# Mutating a nanobody against neutrophil immunoglobulin-like receptor 1

A target tryptophan offered its broad aromatic ring to the binder, in a site that also held a tyrosine, prolines, a threonine and several basic side chains. The target was neutrophil immunoglobulin-like receptor 1 isoform X1 from Mastomys coucha, and the binder was a nanobody. All structures and binding outcomes here were computational estimates, and none was measured.

Target sequence: MIFTSTAVLCLGLTLGLRSLVLAGDPYSKPRLSVLDSSIVNAGENVTFQCISWQKYDVFILTKEGEPKFSRTLDSQYIFTGHLQAIFSVGPMTPSNSGTFRCYGYYKRNPQKWSMPSDPLEIHVSGEATPSMTQSIAQTLNYMP

Starting nanobody: EVQLVESGGGLVQAGGSLRLSCVASGIEIGDFIKAWYRQPPGNERDWVATITDSGTDYADSVKGRFTVSRDNAKNTLYLQMNSLEPEDTATYYCWDGLENIWGQGTLVTVSS

A model of the two together, with the target as the first chain:
Amino acid sequence: MIFTSTAVLCLGLTLGLRSLVLAGDPYSKPRLSVLDSSIVNAGENVTFQCISWQKYDVFILTKEGEPKFSRTLDSQYIFTGHLQAIFSVGPMTPSNSGTFRCYGYYKRNPQKWSMPSDPLEIHVSGEATPSMTQSIAQTLNYMP
Amino acid sequence: EVQLVESGGGLVQAGGSLRLSCVASGIEIGDFIKAWYRQPPGNERDWVATITDSGTDYADSVKGRFTVSRDNAKNTLYLQMNSLEPEDTATYYCWDGLENIWGQGTLVTVSS
Repeated sequence: MIFTSTAVLCLGLTLGLRSLVLAGDPYSKPRLSVLDSSIVNAGENVTFQCISWQKYDVFILTKEGEPKFSRTLDSQYIFTGHLQAIFSVGPMTPSNSGTFRCYGYYKRNPQKWSMPSDPLEIHVSGEATPSMTQSIAQTLNYMP
Repeated sequence: EVQLVESGGGLVQAGGSLRLSCVASGIEIGDFIKAWYRQPPGNERDWVATITDSGTDYADSVKGRFTVSRDNAKNTLYLQMNSLEPEDTATYYCWDGLENIWGQGTLVTVSS
């Protein structure tokens, strides 16, 4: 009797909360990923994916500490119902290493961007890994 | 100090043309996203046009009539407005996405 009323109230609050979560903040953060590896060799391109369930019209890729860096692309639907943009950045140099984020916005109000994605670190190195190879060579050369 | 200053507004007959300018100081106009908005008298501010590294976008009501551009050497954002209609009457603002700042606005009045 009382439990039935309490259960109905809890279900109503849960449905109300679920409705708020489903309607959601229309500016929730997208997800930023690298499709290959976050550790890349100099001269290679990095392919970023910025993806969201939100129906953003445009995605923006930014780099921390480099306010002039930006890349924008119109979003595209994929088969899962998400919207995404695929950014190819490169050829990379070691100076391109750093922290990247993406945002989404709606064309009707480009002044208002989504929450930033979680940061993604990219490290750019030469093709050879000189620390391991050089260390072995130096050790062998030192042997009397 | 970062500033955006619009100019080029005025009174124009329907069917006429105007070019608005937005001169930037303290930022580079070629960096990041820039946009034009407008606020009709007694109404909310509406988006008009955007320029980014990948191109330009326009509100449906101005597409084909308005063109946004920028001249990095003059540090200036432009809005070329052609085939003006009385509904285009508004105060026009430029906006910078890098610092998230607005200009003071320039009034455009289109008489019928």

Numbering is sequential along each chain and follows no antibody scheme. The tryptophan, W113, lay against binder F32 in CDR1, the first binding loop. CDR2 met target T72 and K107, CDR3 reached target P67, P110 and Q111, and framework residues covered the target stretch from K107 to Q111. This design was the initial running best.

1. The mutant E28D with T52D was predicted to bind far worse than the starting design. Binder E28 in CDR1 had only grazed target K68, whereas T52 in CDR2 had rested against target T72 and hydrogen-bonded to it. The mutant could not be placed reliably on the target. Aspartate lacks threonine's methyl group and hydroxyl donor, which may have mattered, but neither mutation was tested alone.

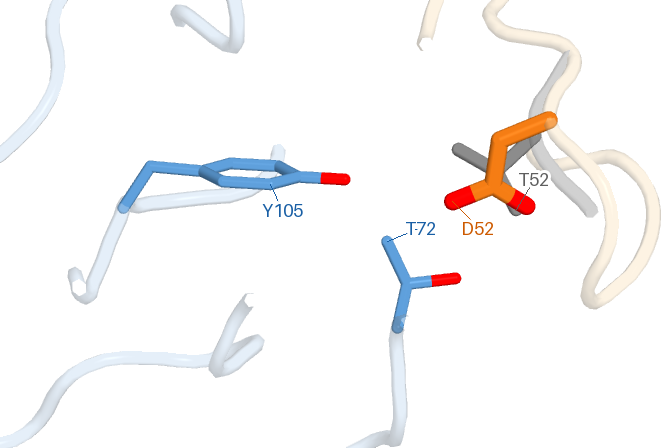
T52D is laid onto the earlier pose near target T72 and Y105, with the old side chain gray, the new one orange and target residues blue. Each close-up shows one of several predicted models, with close polar atoms joined by dashes; some don't hold up in repeat predictions, and the text doesn't count them.

2. Pairing E28D with D53H had a strongly negative predicted effect. Binder D53 in CDR2 had leaned on target R71 and hydrogen-bonded to T72, including its backbone. No dependable binding arrangement emerged. A bulky, mostly neutral ring may suit an arginine's surroundings less than a carboxylate does, although E28D could also have contributed.

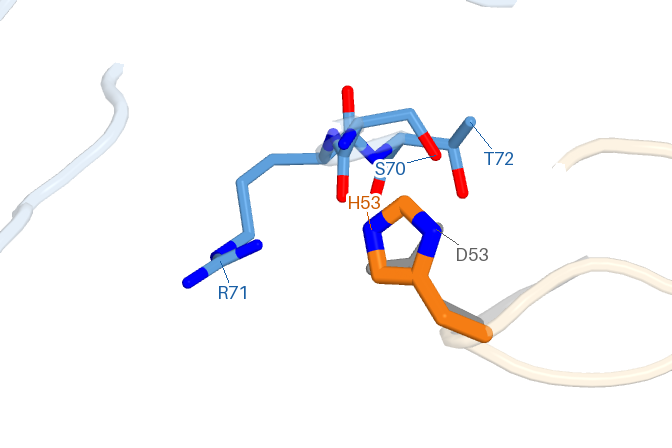
D53H is overlaid on the earlier pose beside target S70, R71 and T72.

3. N100G, in CDR3, was expected to hurt greatly. Binder N100 had hydrogen-bonded to target Q111, and the mutant's position on the target was uncertain. Glycine removes the amide and frees the backbone, so either lost contact or a looser loop could have been responsible.

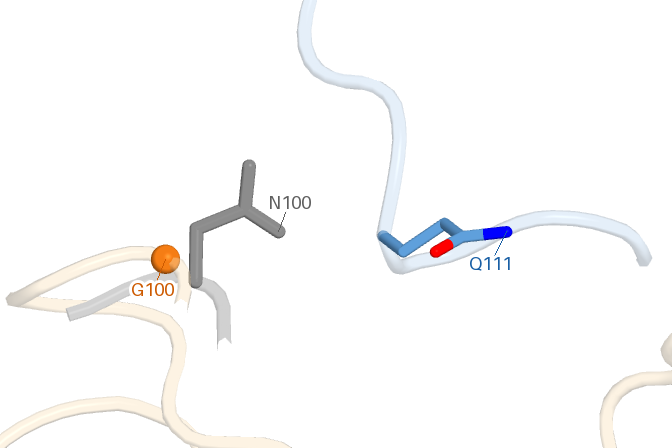
N100G is shown with target Q111.

4. E28D with N100T was far inferior by the score, and its contacts could not be assigned. Threonine is polar, but its short, branched side chain may have been a poor substitute for the amide that reached target Q111. The accompanying E28D again prevented a clean reading.

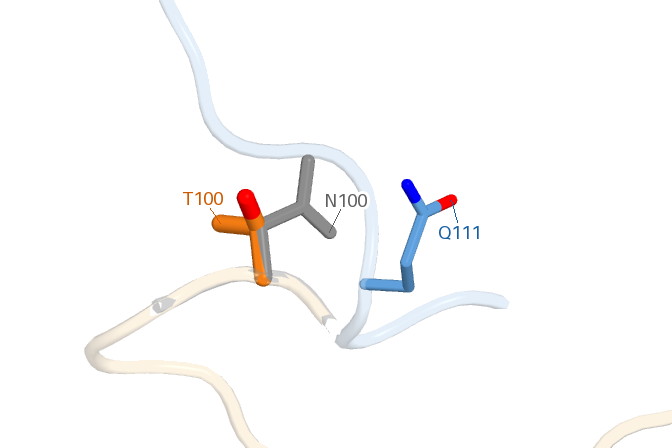
N100T is superimposed on the earlier pose near target Q111.

5. The CDR2 mutant T50N with D57G was expected to be a much weaker binder. Binder T50 had brushed target Y105 and P110, while D57 had lain along target K107 and formed a salt bridge with it. The model settled on no convincing complex. Glycine cannot keep that charge pair, a plausible cost that this double mutant did not isolate.

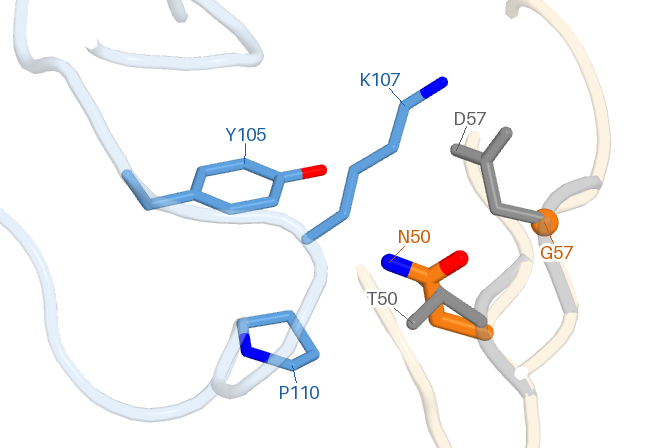
T50N and D57G are laid onto the earlier pose with target Y105, K107 and P110.

6. D53K with L98Y was predicted to bind much worse, and yielded no trustworthy placement. Lysine put a positive charge where binder D53 had touched target R71, inviting repulsion. In CDR3, tyrosine replaced the smaller leucine that had rested on target P67. Charge, bulk or both may have been at fault.

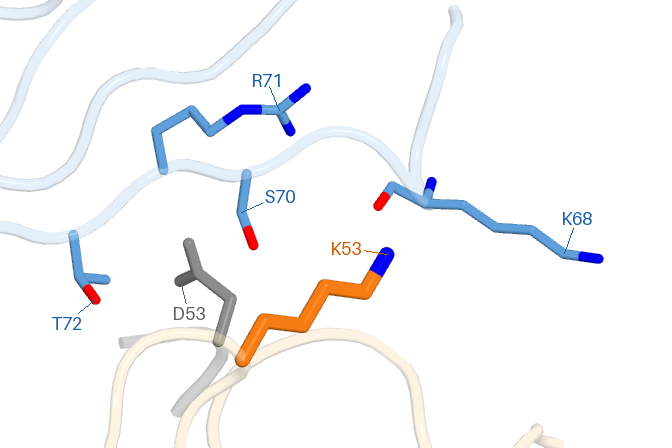
D53K is overlaid on the earlier pose near target K68, S70, R71 and T72.

7. For D53N with S54L, the predicted effect was strongly negative. Both CDR2 residues had hydrogen-bonded to target T72, and the new interface could not be defined. Asparagine gave up the charge beside target R71 and leucine gave up a hydroxyl, perhaps leaving the loop less suited to this polar patch. The starting design remained the running best.

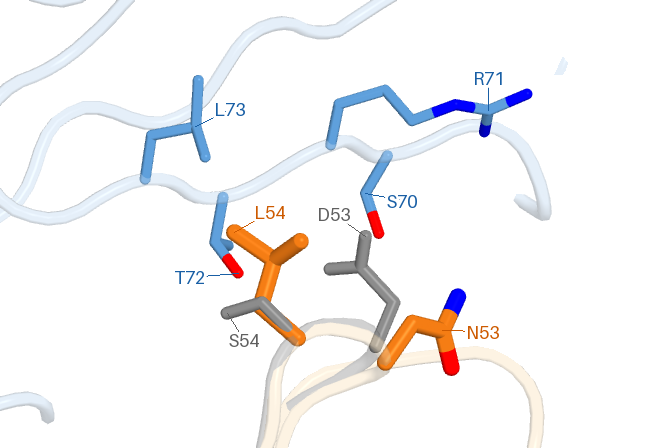
S54L and D53N are set on the earlier pose alongside target S70, R71, T72 and L73.

8. E99Y, in CDR3, was predicted to bind better and became the running best. Neither glutamate nor tyrosine at this position held a consistent contact with the target. Elsewhere, binder F32 gained packing against target R71, binder L98 gained target K68, and binder D57 no longer sat close to the like-charged target D74. The benefit therefore seemed indirect, perhaps arising from a change in how the loop was seated.

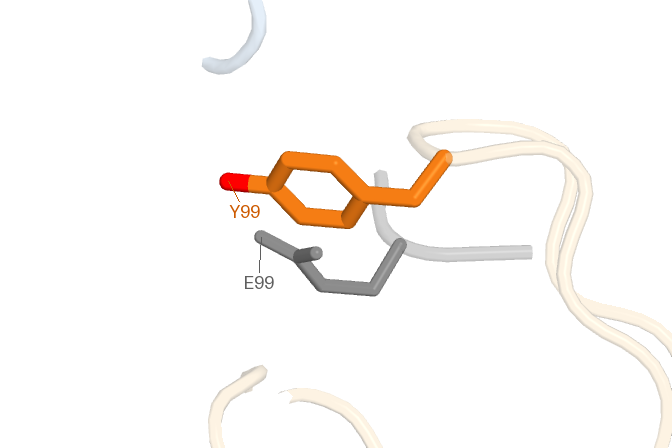
E99Y is shown with no target residue close enough to draw.

9. D57T, added to the E99Y design, was expected to hurt severely. Binder D57 had still been paired with target K107, and the mutant lacked a reliable bound model. This single mutation isolated the position: threonine is neutral and cannot form a salt bridge, suggesting that the charge mattered, as it may have in D57G.

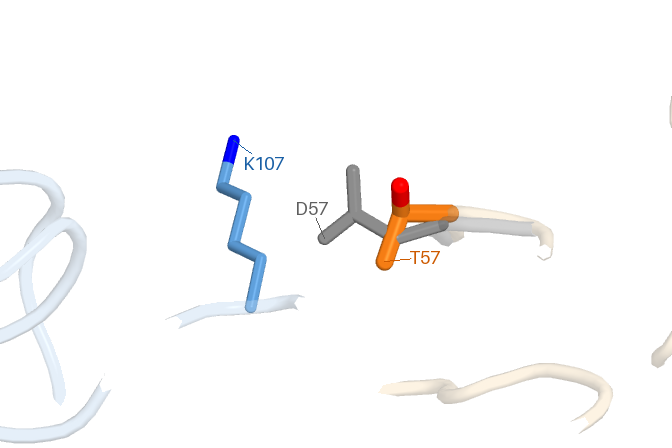
D57T is laid onto the earlier pose next to target K107.

10. G97W, in CDR3, was far inferior to the running best by the score. Binder G97 had just skimmed target W113, but no credible complex emerged to show the two tryptophans stacking. There may have been too little room for the ring, or the loop may have needed a backbone shape that glycine adopts easily.

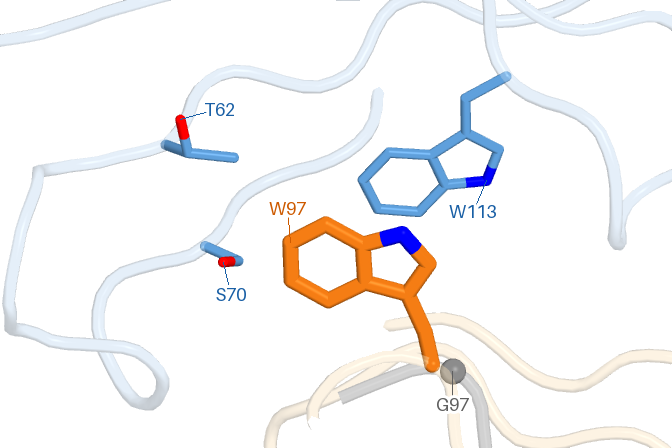
G97W is shown with target T62, S70 and W113.

11. D31V with S54G was expected to be a weaker binder than the running best. In CDR1, V31 packed against target K68, which D31 had by then only grazed. Binder S54 had lightly touched target D74, and G54 instead brushed T72. The nanobody shifted: its E28 gained a salt bridge to target K68, its T52 packed against target T72, and its D53 hydrogen-bonded to the T72 backbone. However, binder F32 lost target I60, R71 and T72. The lost aromatic packing may have outweighed the new contacts.

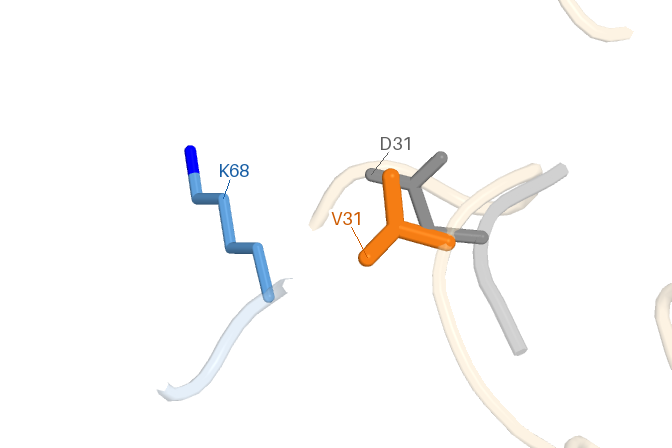
D31V is shown beside target K68.

12. D57W with L98E was predicted to bind far worse, leaving the binding geometry unresolved. Tryptophan removed the charge partner of target K107, while glutamate replaced a leucine that had packed against target P67 and K68. A nearby lysine does not guarantee that an acid will fit, since its hydrocarbon stem can also serve as a packing surface. Either mutation could have caused the decline.

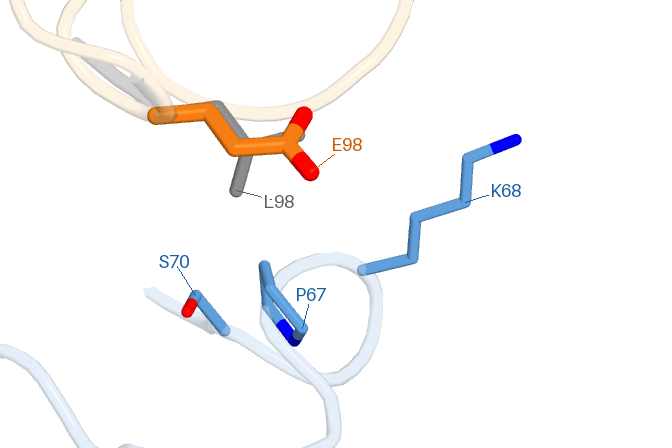
L98E is overlaid on the earlier pose with target P67, K68 and S70.

13. D53E with N100Q was superior by the score, and both mutations joined E99Y in the running best. Beforehand, binder D53 and N100 had retained only marginal contact with target T72 and Q111, respectively. Afterwards E53 had no persistent partner, Q100 grazed target W113, and framework Y37 gained packing against target Q111. Each mutation kept its functional group and added a methylene, but these modest contact changes did not clearly explain the gain.

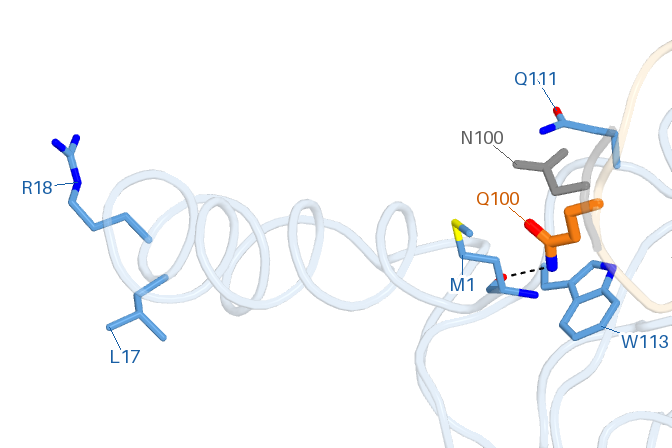
N100Q is shown with target Q111 and W113, along with M1, L17 and R18.

14. G97L with L98F had a large negative predicted effect. Binder G97 had been at the edge of target W113, with L98 against target P67 and K68, and the mutant could not be positioned with confidence. Enlarging both residues may have crowded CDR3, consistent with the earlier mutants containing G97W and L98Y.

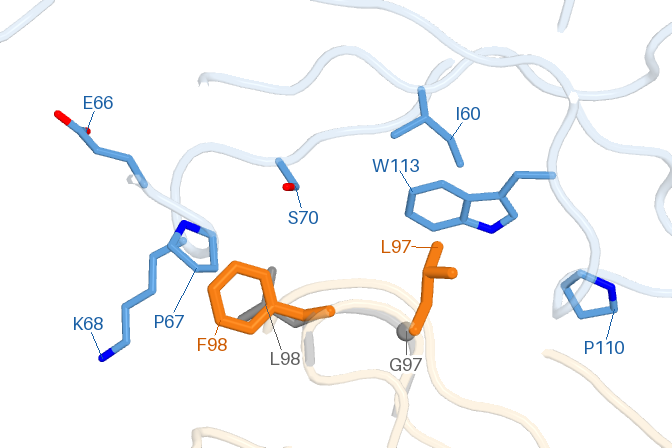
L98F and G97L are laid onto the earlier pose amid target residues including P67, K68 and W113.

15. T50F, in CDR2, was expected to give a much weaker binder. In the running best, the compact T50 had nestled against target P110. No dependable complex was found for the mutant. Aromatic rings often pack well on proline, but this position probably lacked the space.

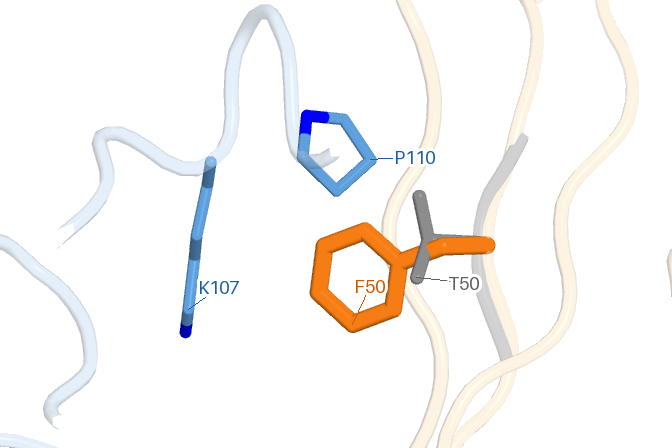
T50F is superimposed on the earlier pose near target K107 and P110.

16. E28T with I33L, both in CDR1, was expected to help and was carried forward. Binder position 28 made no lasting target contact before or after. I33 had packed against target T72 and Y105, whereas L33 kept Y105 and exchanged T72 for W113. Binder W95 also gained target W113, and binder E53 now hydrogen-bonded to target T72, including its backbone. Leucine's different branching may have allowed this repacking, although its effect was not separated from that of E28T.

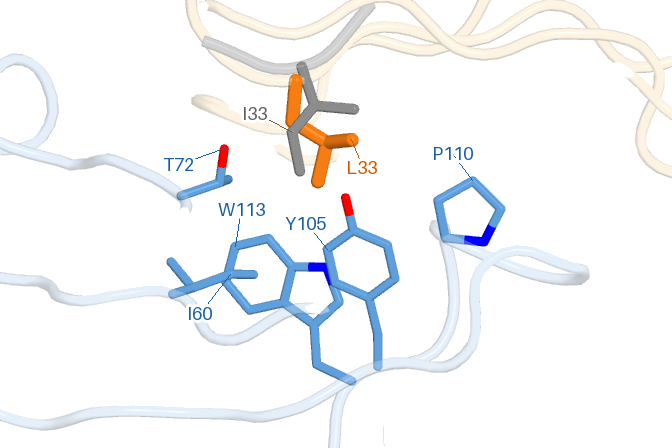
I33L is shown among target I60, T72, Y105, P110 and W113.

The best design overall carried E28T, I33L, D53E, E99Y and N100Q. It was predicted to bind far better than the starting nanobody, with a confidently modelled interface.

Final nanobody: EVQLVESGGGLVQAGGSLRLSCVASGITIGDFLKAWYRQPPGNERDWVATITESGTDYADSVKGRFTVSRDNAKNTLYLQMNSLEPEDTATYYCWDGLYQIWGQGTLVTVSS

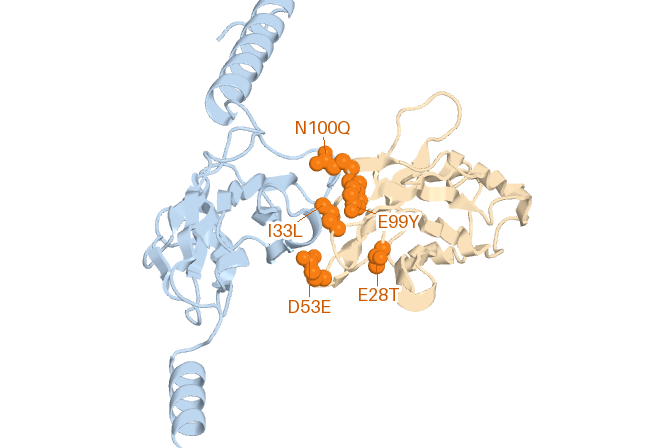
The whole final complex is shown with the target pale blue, the binder pale orange and the side chains that differ from the start as orange spheres.

The predictions favored a binder that covered target W113 with the hydrophobic side chains of F32, L33 and W95, with F32 also spanning target I60 and S70 to T72. Framework aromatics Y37, W47 and W102 held the target stretch from K107 to Q111, with Y37 supplying hydrogen bonds. Around this packing, the favored design placed aspartate at binder position 57 against target K107, glutamate at 53 against target T72, a compact threonine at 50 on target P110, and leucine at 98 on target P67 and K68. It also had glycine at 97, tyrosine at 99 and an amide at 100, despite their sparse direct contact.

The clearest things to avoid, judging from single mutations, were bulk at binder positions 50 and 97, loss of the acid at 57, and glycine at 100. With less certainty, because the mutations came in pairs, the predictions also disfavored removing the acid at 53, replacing L98 with an aromatic or acidic residue, and trading F32 packing for polar contacts.